Side-chain replacements in a minibinder against a Paenibacillus HTH-like domain

An arginine on one of the target's helices stood out at this site, where it lay between glutamates from the third and fourth helices of the starting binder. The target was an HTH-like domain-containing protein from Paenibacillus, and the binder was a 94-residue minibinder. All structures and outcomes described here were predicted by computer from a model of the interface, and none was measured.

Target sequence: MNNKGEKSILADKIHELNKQVPAKEEELSVLQKSRAYLPQSKAQRFQFIEDHSSEFSVEKLCSILEVSRSGFYKWRSTEVSSQAKRKALLLKRVAYLFEANHGQYGSPRITLLLREEGYIISERTVGKYMRELGLRASYSKQADKNLEE

Starting binder sequence: MRRRLSPEELAEEMERDPVEGFLRIVEQKGPPFSLREKRQLAELMDIFFNAKEEEIRRRGRGKSRREVERELERLPAMEGEVGYALSAANAALQ

Structure prediction before any mutation:
Amino acid sequence: MNNKGEKSILADKIHELNKQVPAKEEELSVLQKSRAYLPQSKAQRFQFIEDHSSEFSVEKLCSILEVSRSGFYKWRSTEVSSQAKRKALLLKRVAYLFEANHGQYGSPRITLLLREEGYIISERTVGKYMRELGLRASYSKQADKNLEE
Amino acid sequence: MRRRLSPEELAEEMERDPVEGFLRIVEQKGPPFSLREKRQLAELMDIFFNAKEEEIRRRGRGKSRREVERELERLPAMEGEVGYALSAANAALQ
Repeated sequence: MNNKGEKSILADKIHELNKQVPAKEEELSVLQKSRAYLPQSKAQRFQFIEDHSSEFSVEKLCSILEVSRSGFYKWRSTEVSSQAKRKALLLKRVAYLFEANHGQYGSPRITLLLREEGYIISERTVGKYMRELGLRASYSKQADKNLEE
Repeated sequence: MRRRLSPEELAEEMERDPVEGFLRIVEQKGPPFSLREKRQLAELMDIFFNAKEEEIRRRGRGKSRREVERELERLPAMEGEVGYALSAANAALQ
């Protein structure tokens, strides 16, 4: 049994009441949007919960989206690492393709090679990765001009 | 399944929320994606984000250089988020 006095219980309830004031219209809008995520994957539902967790309790969002809180927290602990793992893989692939082609290809040609391998990536991102790796094509305009096949 | 959006409606959704707009395209095409479809999505990302950068620079007349740079610096993160989301959506539905 908890030994809290009546004043402590009352203070806790007053504190909880002070926390319960998000605008009702905004709350209804978010809850309505959350229902559209039910047919989506667990990862998409978890991402919705993460995006709104500062506004609503994780418990409520998990109940609405039919996922477990433990599943959400496990997903959250790995989501950032999954994006970082994807970036690390792509950085290695960019570097490999650059070296395999003797440093002659700029980001337009490297991007085409990555897309042939099935990666969904923009040319802007490839260019950013090449700059982060310090890779600059020796004959970039010549290499781009030789892209015929 | 949700109502199919027209190309114009999809463009409006992409402008409002790029991640949701691109994911809506994935939903309508139906994974798993062929290599050609993955290439088309990646090229659409090029078109969208290049246009976004151009718009930011055009509307940045009358703003400080630092304000424009801050807006431009947000694009790579959003671009990466879209690329990750599209890749994850294709894998999650297989």

The first candidate changed the binder's Glu79 to Arg, in helix 4, and the predicted effect relative to the starting design was negative. The glutamate had formed a salt bridge with the target's Arg124 and a hydrogen bond to its Ser122, resting against both. With arginine there, the binder could not be placed reliably. Setting a positive charge beside Arg124 probably turned an attraction into a repulsion, and the starting design was retained.

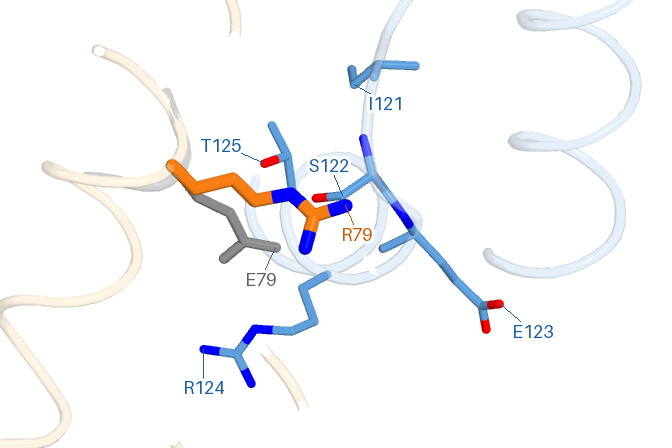
Glu79 to Arg is shown near the target's Ser122, Arg124 and Thr125, with the old side chain in gray, the new one in orange and target residues in blue. Dashes in these pictures mark polar contacts in a single prediction; a bond that most other predictions lack is treated as absent in the text.

The replacement of Gly80 to Glu, one position along the same helix, was predicted to be strongly beneficial. Glycine had only grazed the target's Arg86, whereas glutamate made a salt bridge with the target's Lys128 and lay against its Tyr129, to which it also hydrogen bonded. The binder shifted, gaining hydrogen bonds from its Asn50 to the target's Arg124 and from its Ser87 to the target's Arg86. The acidic side chain seems to have reached polar partners that glycine could not, and it may also have steadied the helix. This candidate became the best design so far.

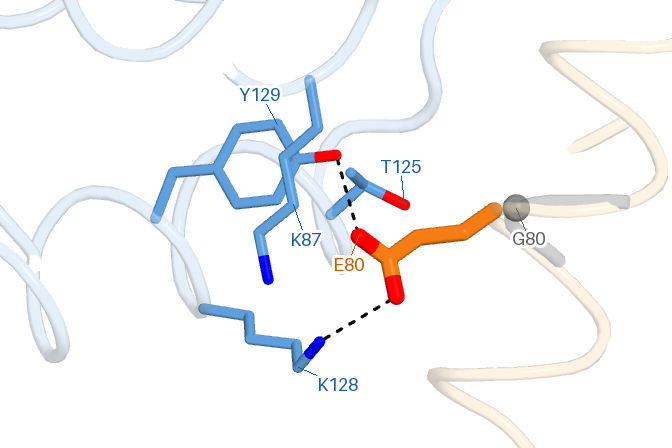
Gly80 to Glu is shown with the target's Lys87, Thr125, Lys128 and Tyr129.

Changing the new Glu80 to His had a strongly negative predicted effect. No dependable arrangement of the complex emerged, so the histidine's contacts were unknown. Histidine can form hydrogen bonds but is mostly uncharged at neutral pH, and it probably could not stand in for a carboxylate next to the target's Lys128 and Tyr129. Glu80 was kept.

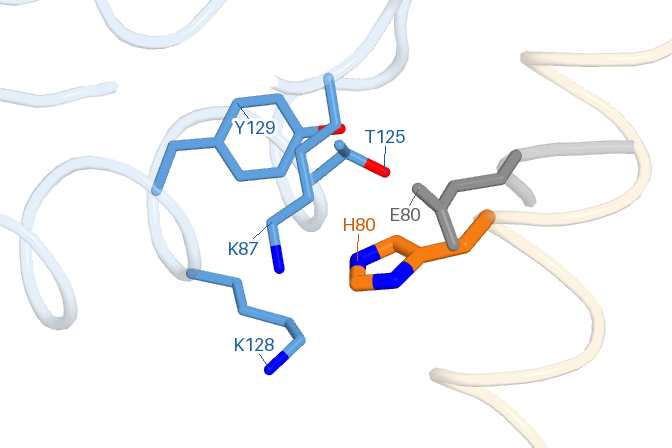
Glu80 to His appears beside the target's Lys87, Thr125, Lys128 and Tyr129.

A candidate that took the binder's Glu79 to Tyr was predicted to be highly deleterious. Tyrosine still lay against the target's Arg124, but the salt bridge was gone, as was contact with the target's Ser122. The binder also moved, and its Ala42 came away from the target's Ile120. A bulky ring may have been hard to accommodate here without disturbing the neighboring helix, and the replacement was dropped.

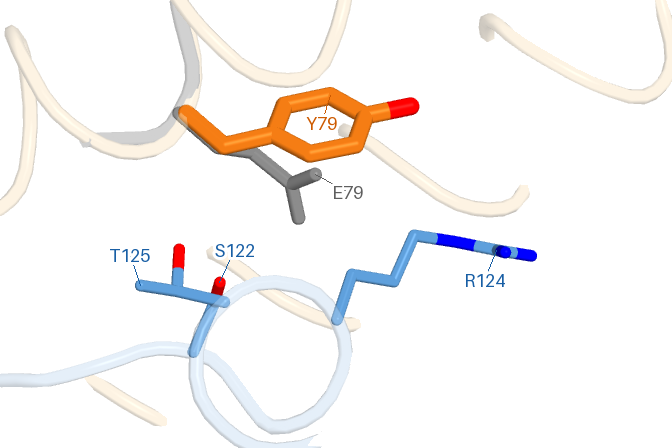
Glu79 to Tyr is drawn with the target's Ser122, Arg124 and Thr125.

For Met45 to Arg, in binder helix 3, the predicted effect was large and negative. Methionine had rested on the target's Ser122, and the arginine variant gave no trustworthy placement to compare with it. One plausible reading is that a neutral, flexible chain suited this spot better than a positive charge, given that the site already held the target's Arg115 and Arg124. Met45 stayed.

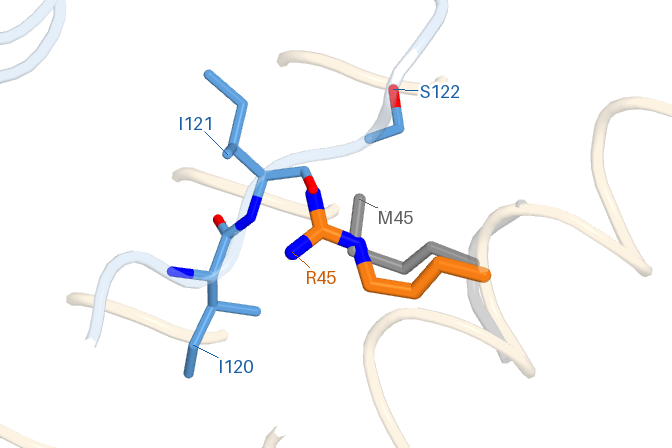
Met45 to Arg is shown against the target's Ile120, Ile121 and Ser122.

In binder helix 4, Leu86 to Tyr was predicted to be strongly deleterious. Leucine had made a hydrophobic contact with Ile120, in a loop of the target. With tyrosine, the binder's position became uncertain. The longer, rigid side chain and its polar hydroxyl may have fitted poorly against the isoleucine, and the best design so far kept its leucine.

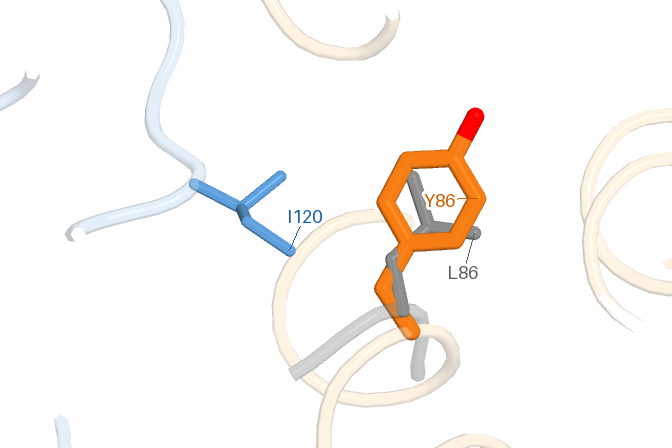
Leu86 to Tyr appears next to the target's Ile120.

Taking the binder's Glu79 to Leu had a negative predicted effect. Leucine remained in contact with the target's Ser122 and Arg124, but could offer neither the hydrogen bond nor the salt bridge. The binder settled differently, bringing its Glu53 to rest against Arg124. In this design, nonpolar contact apparently did not make up for the lost polar interactions, although leucine cost less than tyrosine had. The glutamate was retained.

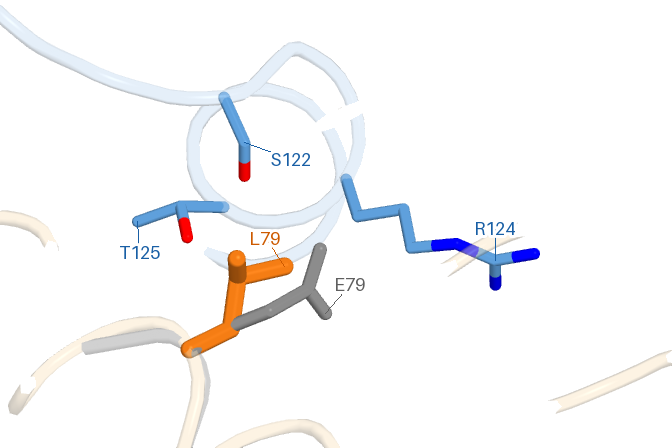
Glu79 to Leu is shown with the target's Ser122, Arg124 and Thr125.

Shortening Glu43 to Asp, in binder helix 3, was predicted to be highly deleterious. Glutamate had only brushed the target's Arg115, and aspartate formed a salt bridge with it. However, the binder changed position: its Ala42 left the target's Ile120, while its Leu23 and Lys29 met the target's Tyr73 and Leu17, respectively, outside the original site. The new salt bridge may have come at the price of a poorer overall fit, so the candidate illustrated the risk of judging a replacement by its own contacts alone. It was not carried forward.

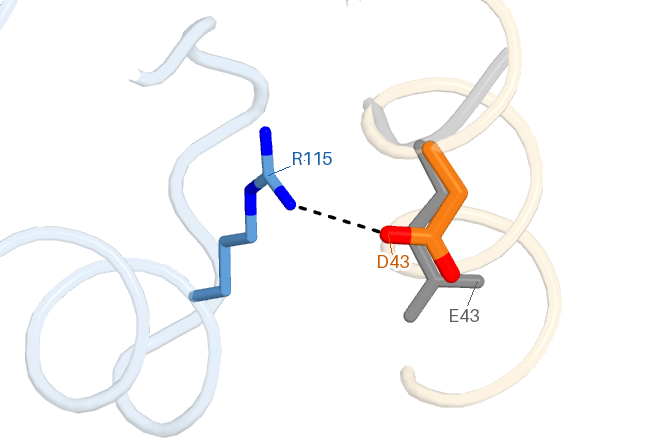
Glu43 to Asp is drawn beside the target's Arg115.

The predicted effect of changing the binder's Glu80 to Trp was strongly negative. The complex could not be modelled with confidence. Tryptophan offered a broad surface but no charge to pair with the target's Lys128, and it could not accept a hydrogen bond from the target's Tyr129 as a carboxylate can. Together with glycine and histidine, this suggested that the position favored an acid over ring-shaped bulk or an empty space. Glu80 remained.

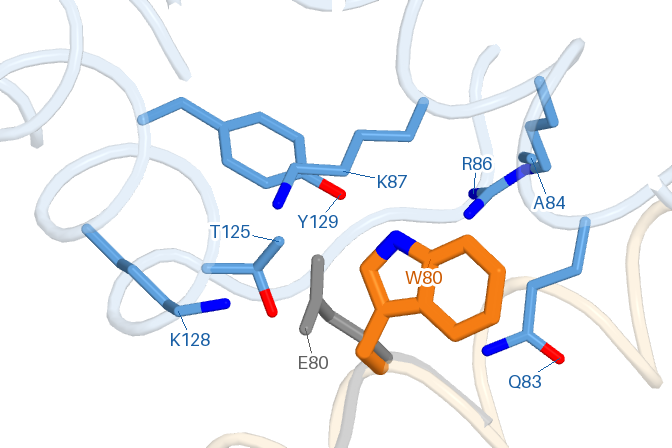
Glu80 to Trp is shown among target residues including Gln83, Arg86, Lys128 and Tyr129.

Asp46 to Asn, in binder helix 3, was predicted to be very deleterious. Aspartate had made a salt bridge with the target's Arg115, touched its Ser122 and hydrogen bonded to the backbone of its Glu123, while sitting close to that glutamate's like charge. Asparagine preserved the shape and removed the charge, and no reliable binding arrangement was found for it. The attraction to Arg115 and the backbone bond probably outweighed any repulsion from Glu123. Asp46 was kept.

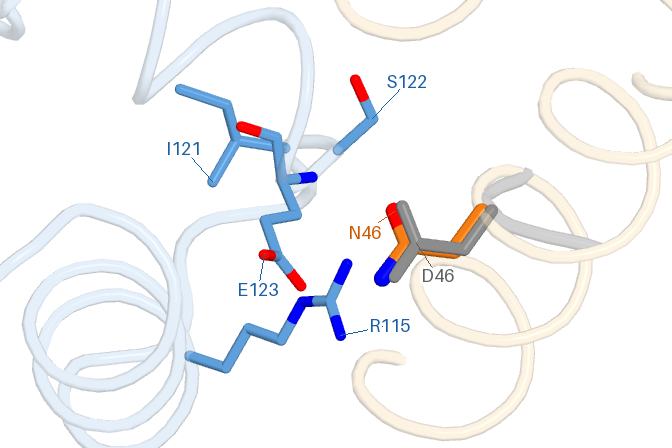
Asp46 to Asn appears with the target's Arg115, Ile121, Ser122 and Glu123.

A candidate with the binder's Leu86 changed to Val had a positive predicted effect. Valine lay against the target's Ile120 as leucine had, while the binder's Met45 lost contact with the target's Ser122. These contacts did not explain the gain. In light of the tyrosine result, a compact hydrophobic side chain may simply have fitted the space more easily. Val86 joined Glu80 in the best design so far.

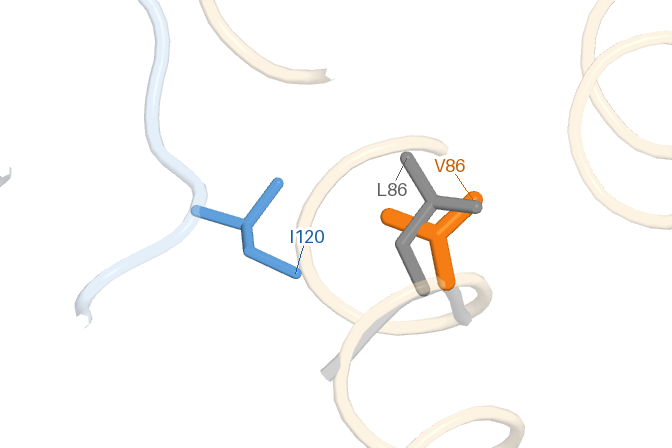
Leu86 to Val is shown next to the target's Ile120.

The replacement of Pro76 to Asp, in binder helix 4, was predicted to be beneficial. By this stage proline made only glancing contact with the target's Lys128. Aspartate rested against that lysine and formed a salt bridge with the target's Arg124. As the binder shifted, its Met45 returned to the target's Ser122 and its Asn50 lost the hydrogen bond to Arg124. An added acid probably complemented this basic patch, and removing a proline may also have eased the helix. This became the best design so far, carrying Asp76, Glu80 and Val86.

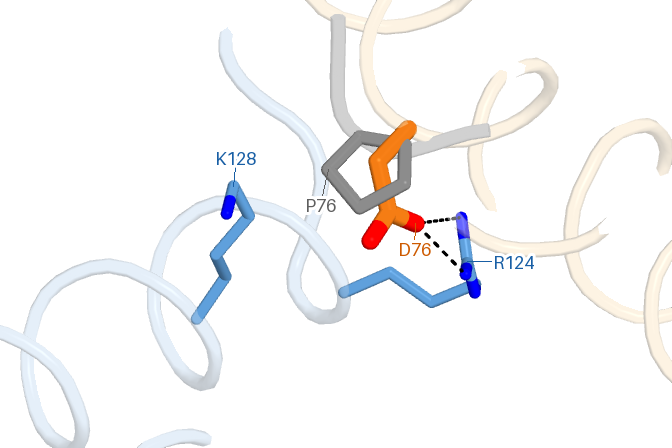
Pro76 to Asp is drawn with the target's Arg124 and Lys128.

In binder helix 2, Glu27 to Asp was predicted to be neutral. Neither side chain had a lasting contact with the target, so shortening the acid presumably changed little at the interface. The replacement was not adopted.

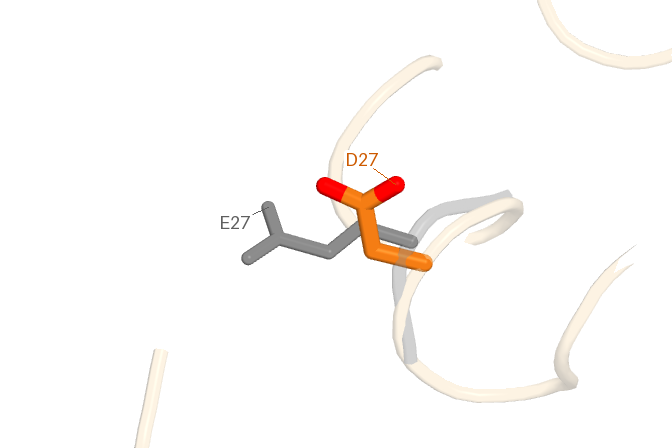
Glu27 to Asp is shown with no target residue close enough to draw.

Changing Glu20 to Asn, also in binder helix 2, had essentially no predicted effect. The binder's placement shifted, but neither residue engaged the target consistently. This charge appeared dispensable, unlike that of the binder's Asp46, and the best design so far was unchanged.

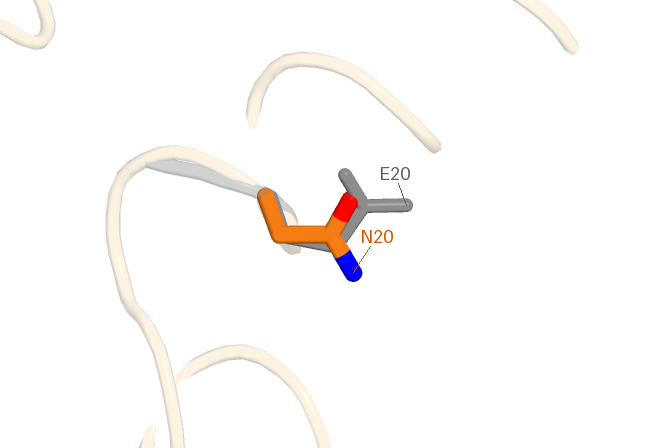
Glu20 to Asn appears without target residues, since none lay nearby.

The candidate carrying Glu79 to Thr in the binder was predicted to be neutral. Threonine stayed against the target's Arg124 but gave up the salt bridge, along with the contacts to the target's Ser122. Elsewhere, the binder's Glu53 came to rest on Arg124, its Asp46 drew away from Ser122, and its Asp76 left the target's Lys128. The contacts alone did not explain why these losses were tolerated. Asp76, absent when arginine, tyrosine and leucine were tried, may have supplied enough charge for Arg124, or the small polar threonine may have been easier to accommodate. The comparisons could not separate these possibilities, and Glu79 stayed.

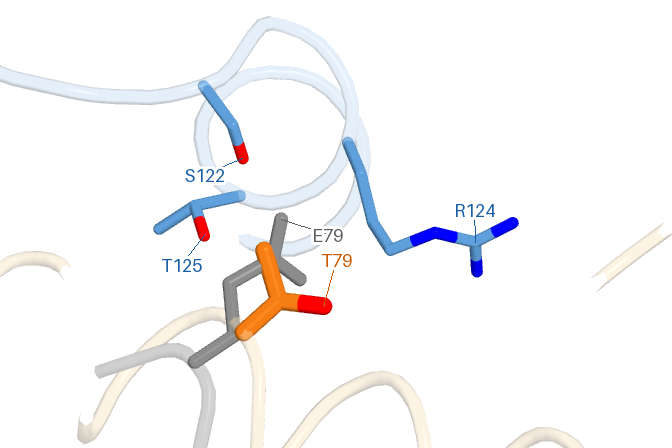
Glu79 to Thr is shown with the target's Ser122, Arg124 and Thr125.

Reversing a charge in binder helix 2, with Glu27 to Lys, left the prediction about where it was. Lysine, like glutamate, found no steady partner on the target. The binder moved and its Tyr84 gained a hydrogen bond to the target's own Glu79, without any evident advantage. Position 27 thus seemed indifferent to the sign of its charge, and the glutamate was retained.

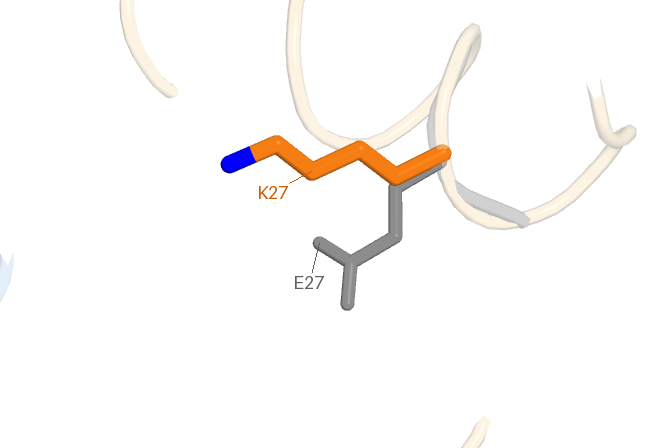
Glu27 to Lys is shown with no target residue within drawing range.

For Ser87 to Leu, in binder helix 4, the predicted effect was negative. Serine had hydrogen bonded to the target's Arg86, whereas leucine could only lean against it. The binder shifted as well, and its Glu79 no longer rested on the target's Ser122. A small hydroxyl group probably suited the arginine better than a larger nonpolar chain did, and Ser87 was kept.

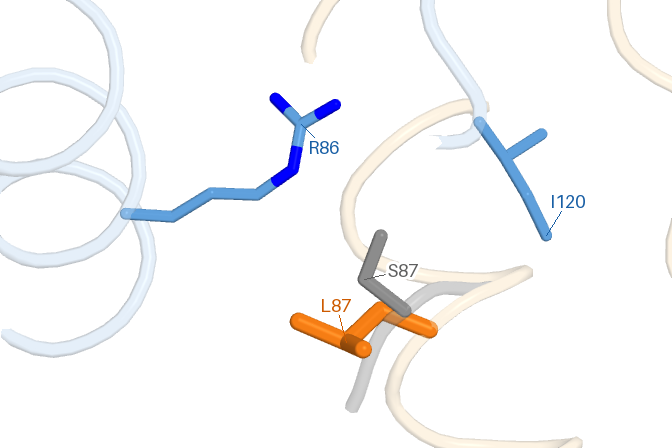
Ser87 to Leu appears with the target's Arg86 and Ile120.

The best design overall combined Gly80 to Glu, Leu86 to Val and Pro76 to Asp. Their joint predicted effect relative to the start was strongly positive, and the interface was modelled with confidence.

Final binder sequence: MRRRLSPEELAEEMERDPVEGFLRIVEQKGPPFSLREKRQLAELMDIFFNAKEEEIRRRGRGKSRREVERELERLDAMEEEVGYAVSAANAALQ

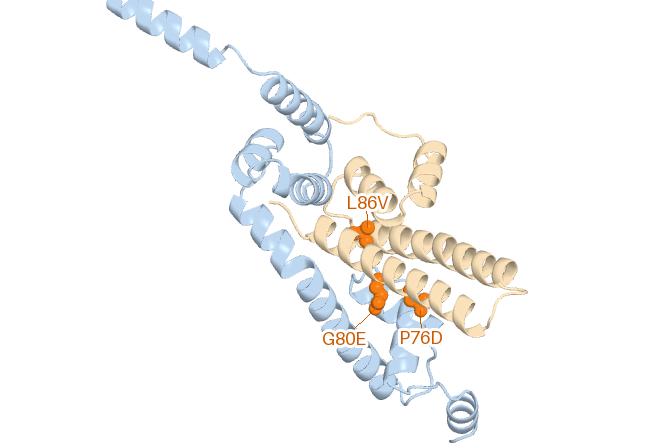
The whole final complex is shown with the target in pale blue, the binder in pale orange and the side chains that differ from the start as orange spheres.

Overall, the predictions favored a binder whose helices 3 and 4 presented well-placed acids to the target's basic residues. On the binder, Asp46 paired with the target's Arg115, while Glu53, Asp76 and Glu79 gathered around the target's Arg124, although threonine was tolerated at position 79 in a design containing Asp76. Binder position 80 favored glutamate, which in the final model kept its hydrogen bond and close contact with the target's Tyr129, though not the earlier salt bridge to Lys128.

Around the target's Ile120, the predictions favored compact hydrophobic contact, with valine preferred at binder position 86. The binder's Lys38, Leu41 and Ala42 also touched that isoleucine, and its Tyr84 lay along the target helix spanning Glu79 to Arg86, but these positions were not varied. Methionine was preferred to arginine at binder position 45, against the target's Ser122, and serine to leucine at position 87, facing the target's Arg86.

The predictions disfavored arginine at binder positions 45 and 79, aromatic rings at 79, 80 and 86, leucine at 79, removal of the charge at 46 and shortening of the acid at 43. The replacements tried at binder positions 20 and 27, away from the interface, offered no predicted gain.